Client: What is the target, and where is the site?

Consultant: It is dihydrofolate reductase from Bacteroidales, the enzyme that makes tetrahydrofolate. The site combines helix surfaces with neighboring loops.

Client: The target sequence is: MKISIIVAMAENGAIGFRNQLLYHIPEDLKRFKALTIGHTVVMGRNTYLSLPNGALPQRRNIVLSRTIKNITGCDVYVSLEEALHSCSEGEEVFIIGGEKVYRQAIPMVQRIYLTLIKRAPLQADAFFPKISIQQWDMSIKEERDGYSFIQYDRK

The starting binder, which receives every swap, is: NELTEEEKDHQELAEAIRNAAERPAKKIKAADPADHPALIRKQEARFDGFSPEDQEIGRKALKFYLNQ

Predicted complex (target, then binder):
């Protein structure tokens, strides 16, 4: 089992405000879909609530919650560890947010798919943890106008 | 005097439910009015499995934004 993070963040680490993504970038949405289709995605309940149409199609959706028992189109687990136990050995699992789930997942992930947005938001209340260059190799960087797609692999 | 971890978690959930209503409400208002009842029921179904109190928070939040 390979565990990856996929995240879009500003240069200051900001990933969200009021449980919503900070930026709408059509190319990033297409990349997110291309990477995750046919795979398992894991998210916190607040990230689930940010999905305007509920569960993402053509993917196994796992939502982490201690209090919500059932969500249409999703498997619900009380912890990240239990969620990962439910996954097959040969699959890639994508952690898609939010802040608390990213923080829990970082020690166990092998790859980070990062969209780095070169624009600081006026407001943010959710942040991604610092990525240490001592632990991570930048294996891919694709520049765009105003953002970059970056792939980090654990050393 | 101080909120428990469970009380803090519930406040965060309630806020997330309220925040989740704005964009769907805008989409519903832009749709054909004949479709509004079905679209509203679809949004309410996202909370199946939540507590009755949290389902009511979702219904009230959607109604609030639909009336904006």

Consultant: Nothing here is measured; all structures and outcomes are computed predictions. The binder's first two helices and the following loop meet the target around its Arg45, Leu49 and Ile68. We compare each design with the incumbent, the best so far.

Client: Is Ala20 to Glu likely to gain or lose affinity?

Consultant: Likely to lose it, so the start remains the incumbent. This first-helix alanine rests on target Leu49. Glutamate adds target Ser50, but the binder loses links to target Arg18, Asn19 and Lys100. A charge may sit poorly against leucine.

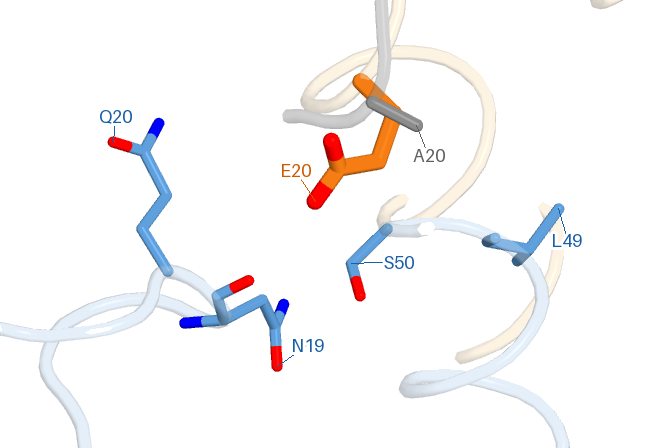
Ala20 to Glu near target Leu49 and Ser50, with the old side chain gray, the new orange and target residues blue. These views use one predicted model apiece and draw its polar contacts as dashes; the text follows the consensus of the predictions, so the two can differ.

Client: Up, down or flat: binding after Asp9 to Arg, Asn19 to Val and Phe50 to Glu?

Consultant: Predicted sharply down, with no reliable placement. In the incumbent, Asp9 salt-bridges target Arg45, Asn19 hydrogen-bonds to target Arg18 and Asn19, and the loop's Phe50 covers target Leu49, Ile68 and Ile71. Charge repulsion and a carboxylate on that hydrophobic patch are both plausible culprits.

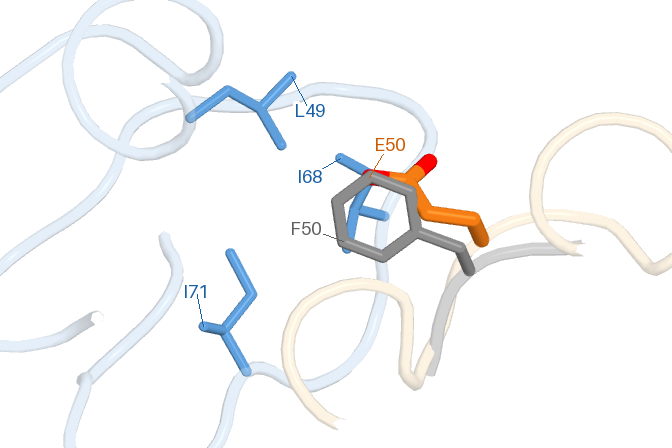
Phe50 to Glu, overlaid on the incumbent's pose, near target Leu49, Ile68 and Ile71.

Client: Would Phe50 to Ile alone make the binder better?

Consultant: Probably not; it looks far worse, and its docking is uncertain. Isoleucine is hydrophobic too, so the patch seems to need the ring's breadth.

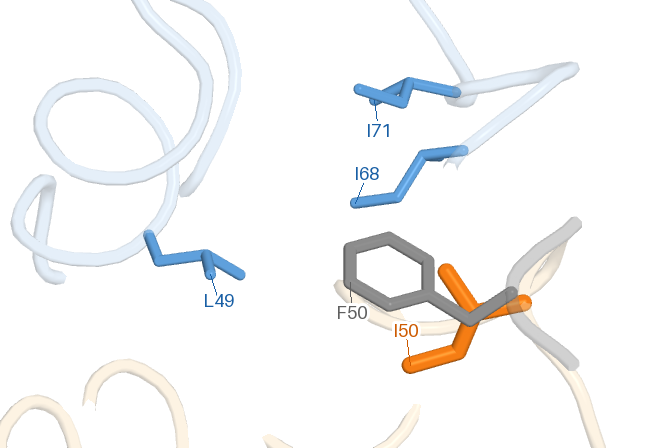
Phe50 to Ile beside target Leu49, Ile68 and Ile71.

Client: True or false: Ala20 to Trp, Ala45 to Thr and Phe50 to Leu would boost affinity.

Consultant: False; predicted affinity plunges, and no dependable complex emerges. Ala45, in the second helix, only grazes target Thr72. Tryptophan could crowd target Leu49 while leucine underfills the patch, but the effects are inseparable.

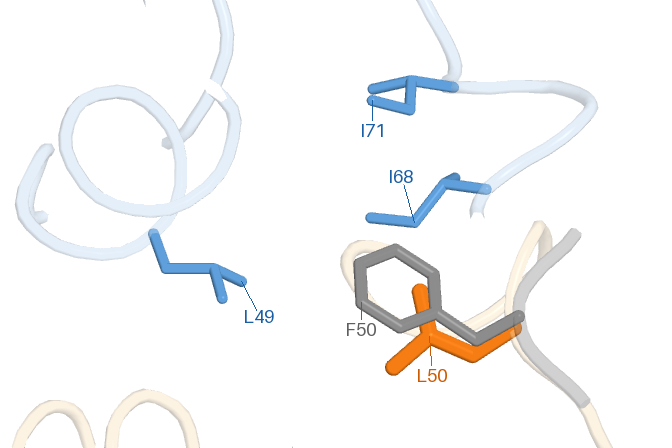
Phe50 to Leu with target Leu49, Ile68 and Ile71.

Client: Is Phe47 to Ile a gain-of-affinity swap?

Consultant: No, it greatly reduces predicted affinity and leaves the pose unresolved. This second-helix ring lies against target Leu49. Shorter, branched isoleucine may fill that space badly or unsettle the helix.

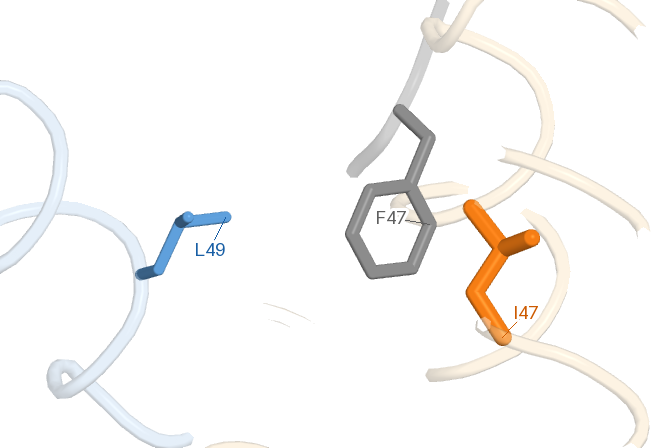
Phe47 to Ile next to target Leu49.

Client: Do Ala20 to Tyr, Ala45 to Gln and Phe50 to Ile improve on the incumbent?

Consultant: No, a long step backward in prediction, without a credible pose. Isoleucine at 50 is already costly alone, so we learn little about the other swaps.

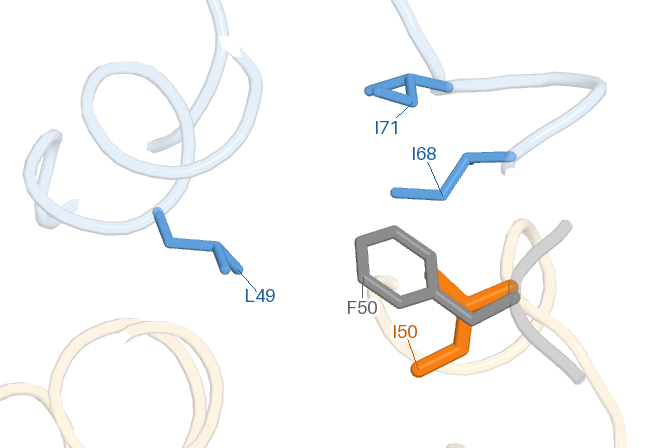
Phe50 to Ile, superposed on the incumbent's pose, with target Leu49, Ile68 and Ile71.

Client: How is Leu13 to Phe likely to affect affinity?

Consultant: A likely gain, making this the incumbent. The first-helix leucine touches only target Arg45; phenylalanine also reaches target Leu49 and Ile68, apparently extending the hydrophobic cover. Binder Gly49 also gains a backbone-to-backbone hydrogen bond with target Lys69.

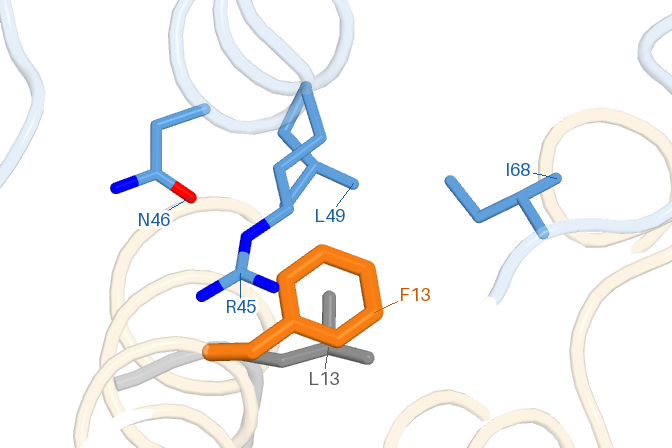
Leu13 to Phe among target Arg45, Leu49 and Ile68.

Client: Up, down or flat after Asn19 to Ile, Pro24 to Phe and Phe64 to Lys?

Consultant: Up, in prediction, and all three carry forward. Isoleucine gives up asparagine's hydrogen bonds but still leans on target Arg18. Positions 24 and 64 make no lasting target contact. Binder Lys27 replaces Gln43 in bonding to target Pro52's backbone, and binder Arg46 rearranges its bonds. No single swap earns the credit.

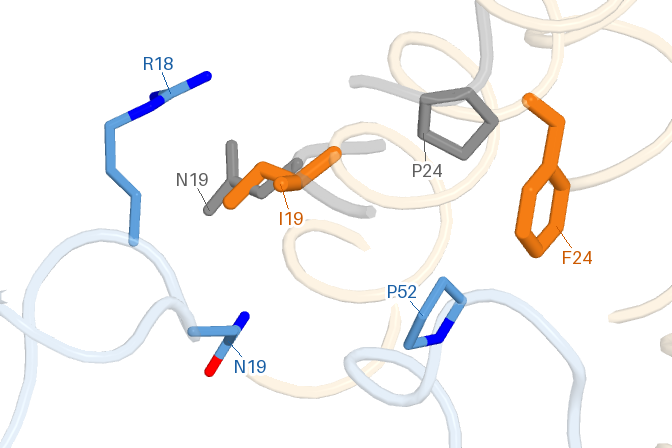
Asn19 to Ile and Pro24 to Phe, with target Arg18, Asn19 and Pro52.

Client: Would Glu15 to Arg, Ala20 to Ser and Phe24 to Ala help?

Consultant: Probably not; it looks unchanged, so the incumbent stays. Position 15 trades a salt bridge with target Arg18 for one with target Asp125, while leaving like charges close together. Serine still meets target Leu49, and position 24 stays uninvolved. Gains and losses may cancel.

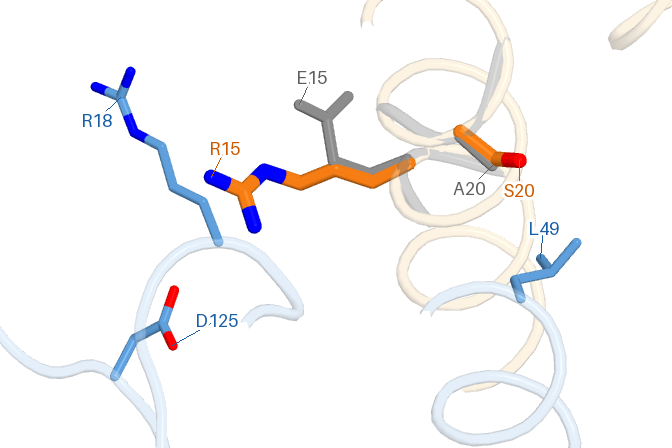
Glu15 to Arg and Ala20 to Ser, with target Arg18, Leu49 and Asp125.

Client: True or false: Ile19 to Asp, Arg23 to His and Gly49 to Ala would raise affinity.

Consultant: False; the predicted drop is large, although aspartate salt-bridges target Arg18. Histidine stays against target Gln20 but loses arginine's bond to target Leu49's backbone. Alanine loses glycine's bond to target Lys69 and merely brushes that loop. A new salt bridge guarantees nothing.

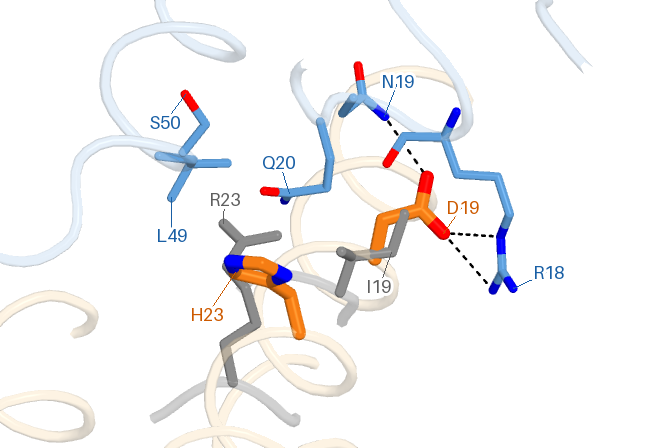
Arg23 to His and Ile19 to Asp, near target Arg18, Asn19, Gln20 and Leu49.

Client: Does Arg23 to Tyr alone gain affinity?

Consultant: No, predicted affinity falls steeply. Tyrosine keeps touching target Gln20, but the bond to target Leu49 disappears, as does binder Lys27's to target Pro52. New contacts form elsewhere, so the contacts alone don't settle the cause; a rigid ring may fit awkwardly.

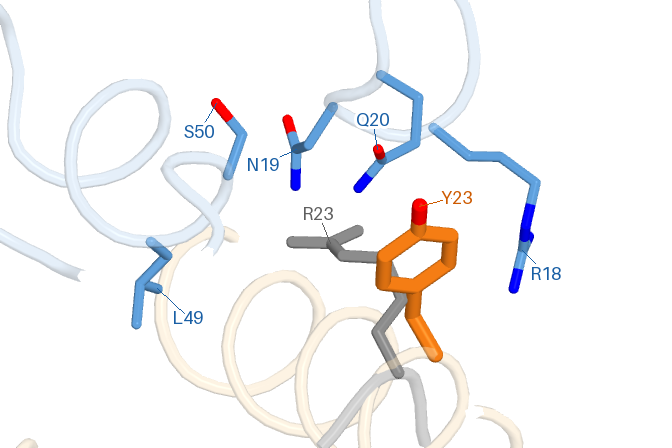
Arg23 to Tyr beside target Gln20 and Leu49.

Client: Is Gly49 to Leu an improvement on the incumbent?

Consultant: No, a major predicted setback, with no trustworthy docking. Glycine's flexibility and missing side chain probably let the binder's loop approach target Lys69's backbone, which would fit the alanine design too.

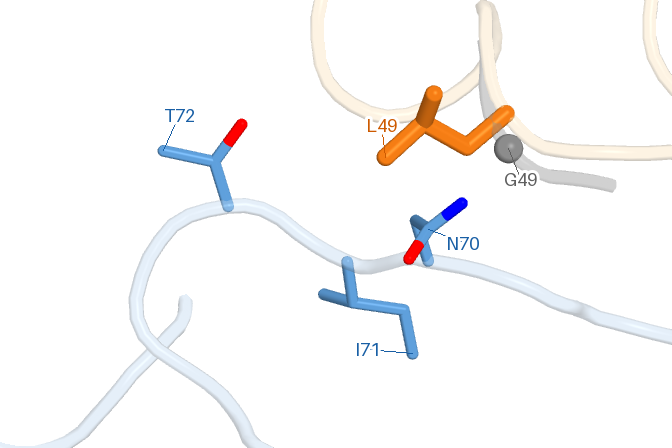
Gly49 to Leu near target Asn70, Ile71 and Thr72.

Client: Is Ala16 to His likely to gain or lose affinity?

Consultant: Likely neither, and we keep alanine. Histidine preserves this first-helix contact with target Asn46 and adds target Asn19. There seems to be room, but little reward for filling it.

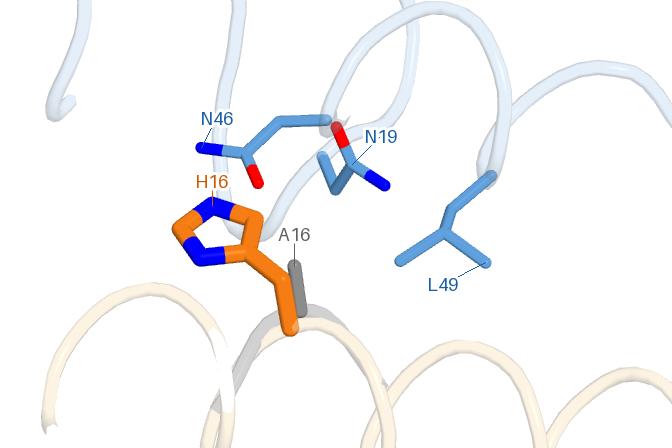
Ala16 to His with target Asn19 and Asn46.

Client: Which way does binding go after Glu12 to Asn, Arg23 to Ala and Gln43 to Tyr?

Consultant: Predicted up, giving a new incumbent. Position 12 exchanges a salt bridge with target Lys100 for a hydrogen bond to target Asn46. Tyr43 skims target Pro52, whose backbone now bonds to binder Arg46 instead of Lys27, and binder Phe47 regains target Leu49. Ala23 sheds arginine's contacts, so those are dispensable here, though no swap is isolated.

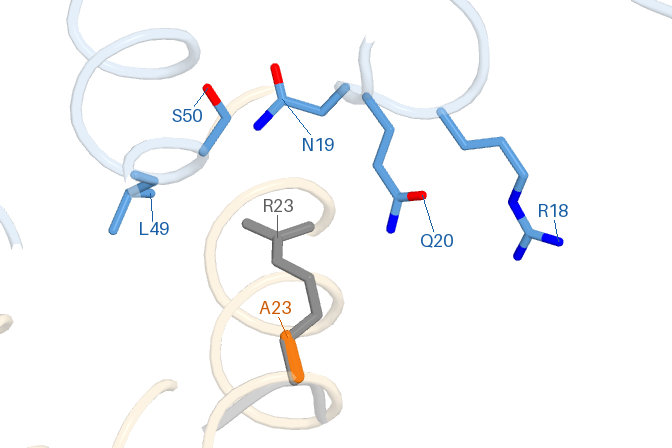
Arg23 to Ala near target Gln20 and Leu49.

Client: Would Phe13 to Tyr, Ala20 to Lys and Phe50 to Leu make it better?

Consultant: Probably not; it looks much worse and cannot be placed reliably. All three positions touch target Leu49 in the incumbent. Adding a hydroxyl and a charge while removing a ring plausibly spoils that nonpolar cluster.

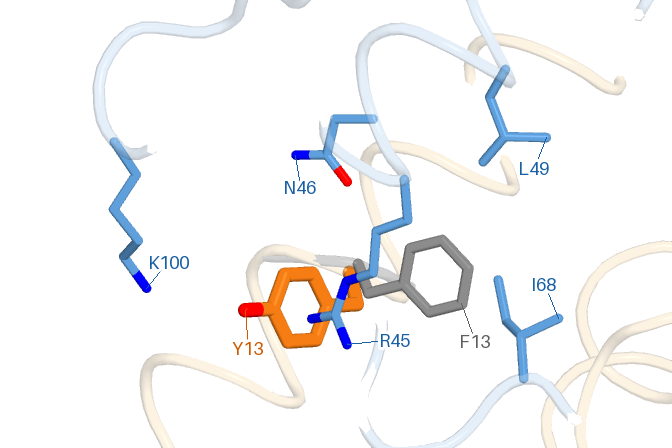
Phe13 to Tyr, laid onto the incumbent's pose, with target Arg45, Leu49 and Ile68.

Client: True or false: Arg46 to His, Asp48 to Ser and Phe50 to Pro would boost affinity.

Consultant: False; expected affinity drops heavily, and the pose is doubtful. From the second helix, Arg46 hydrogen-bonds to the backbone of target Tyr48, Leu51 and Pro52, a span histidine probably cannot match. Asp48 hardly meets target Asn70, but losing Phe50 could explain the result by itself.

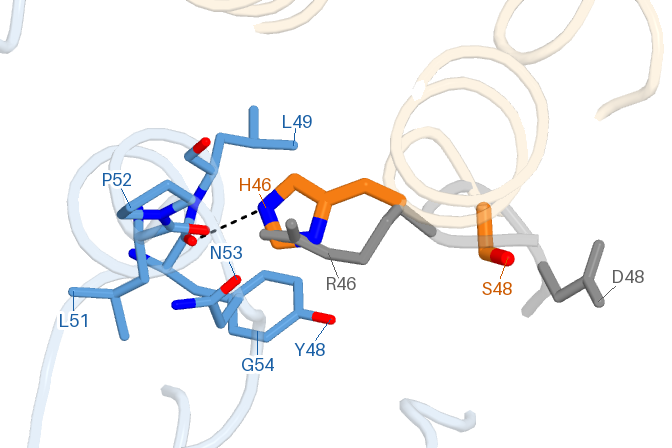
Arg46 to His and Asp48 to Ser, with target Tyr48, Leu51 and Pro52.

Client: Are Phe13 to Met, Phe47 to Leu and Phe50 to Gly a gain?

Consultant: No, a severe predicted loss, with no convincing complex. All three rings around target Leu49 go at once, presumably leaving it poorly covered.

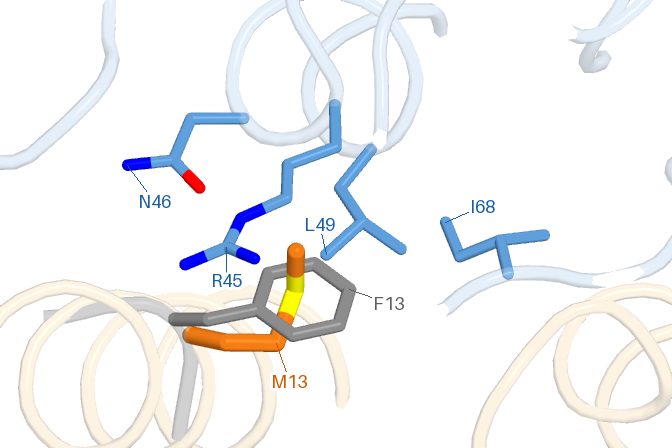
Phe13 to Met, overlaid on the incumbent's pose, near target Arg45, Leu49 and Ile68.

Client: Do Asp9 to Glu, Asn12 to Gln and Ala16 to Val beat the incumbent?

Consultant: No, they are predicted roughly equal, so it stands. Glutamate keeps aspartate's salt bridge to target Lys100 and trades target Arg45 for Arg66. Glutamine loses the bond to target Asn46. Valine adds target Leu49, while binder Phe13 slips off target Ile68. These shifts may offset one another.

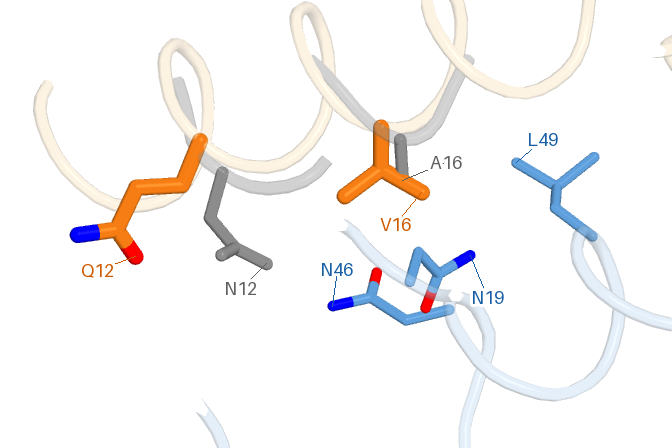
Ala16 to Val and Asn12 to Gln, with target Asn46 and Leu49.

Client: What is the likely effect of His10 to Tyr, Lys42 to Ile and Arg46 to Gln?

Consultant: A large predicted loss, with the docking in doubt. His10 and Lys42 only graze target Arg45 and Asn53, respectively. Suspicion therefore falls on Arg46, whose hydrogen-bond network a shorter, neutral glutamine is unlikely to sustain.

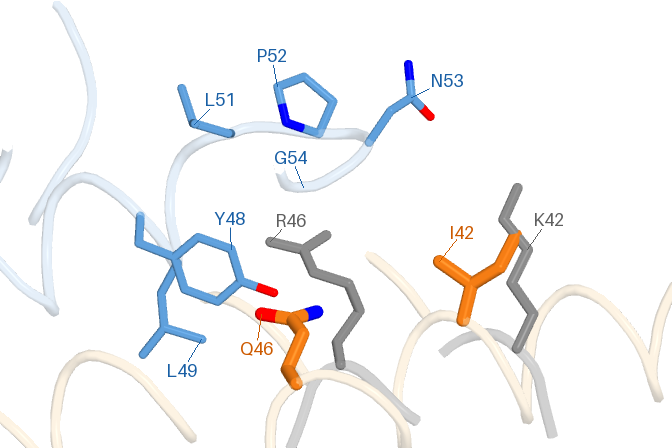
Arg46 to Gln and Lys42 to Ile, superposed on the incumbent's pose, with target Tyr48, Pro52 and Asn53.

Client: Which design is best overall?

Consultant: The one carrying Asn12, Phe13, Ile19, Ala23, Phe24, Tyr43 and Lys64. It is predicted to be far better than the start, with a confidently modelled interface.

Its sequence is: NELTEEEKDHQNFAEAIRIAAEAFAKKIKAADPADHPALIRKYEARFDGFSPEDQEIGRKALKKYLNQ

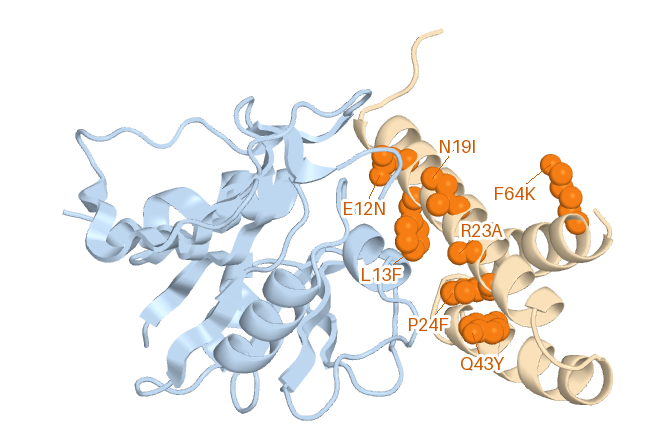
The final complex, with the target pale blue, the binder pale orange and side chains changed from the start as orange spheres.

Client: What does this target want from a binder?

Consultant: The predictions favor phenylalanines at binder positions 13, 47 and 50, covering target Leu49 and Ile68, and glycine at 49 for the backbone bond to target Lys69. Less directly, they favor arginine at 46 to bond along the target's backbone, an acid at 9 facing the target's basic residues, and a small, neutral residue at 20. Position 16 is tolerant. They disfavor aliphatic replacements at 47 or 50, bulk at 49, charge at 20 and a ring at 23.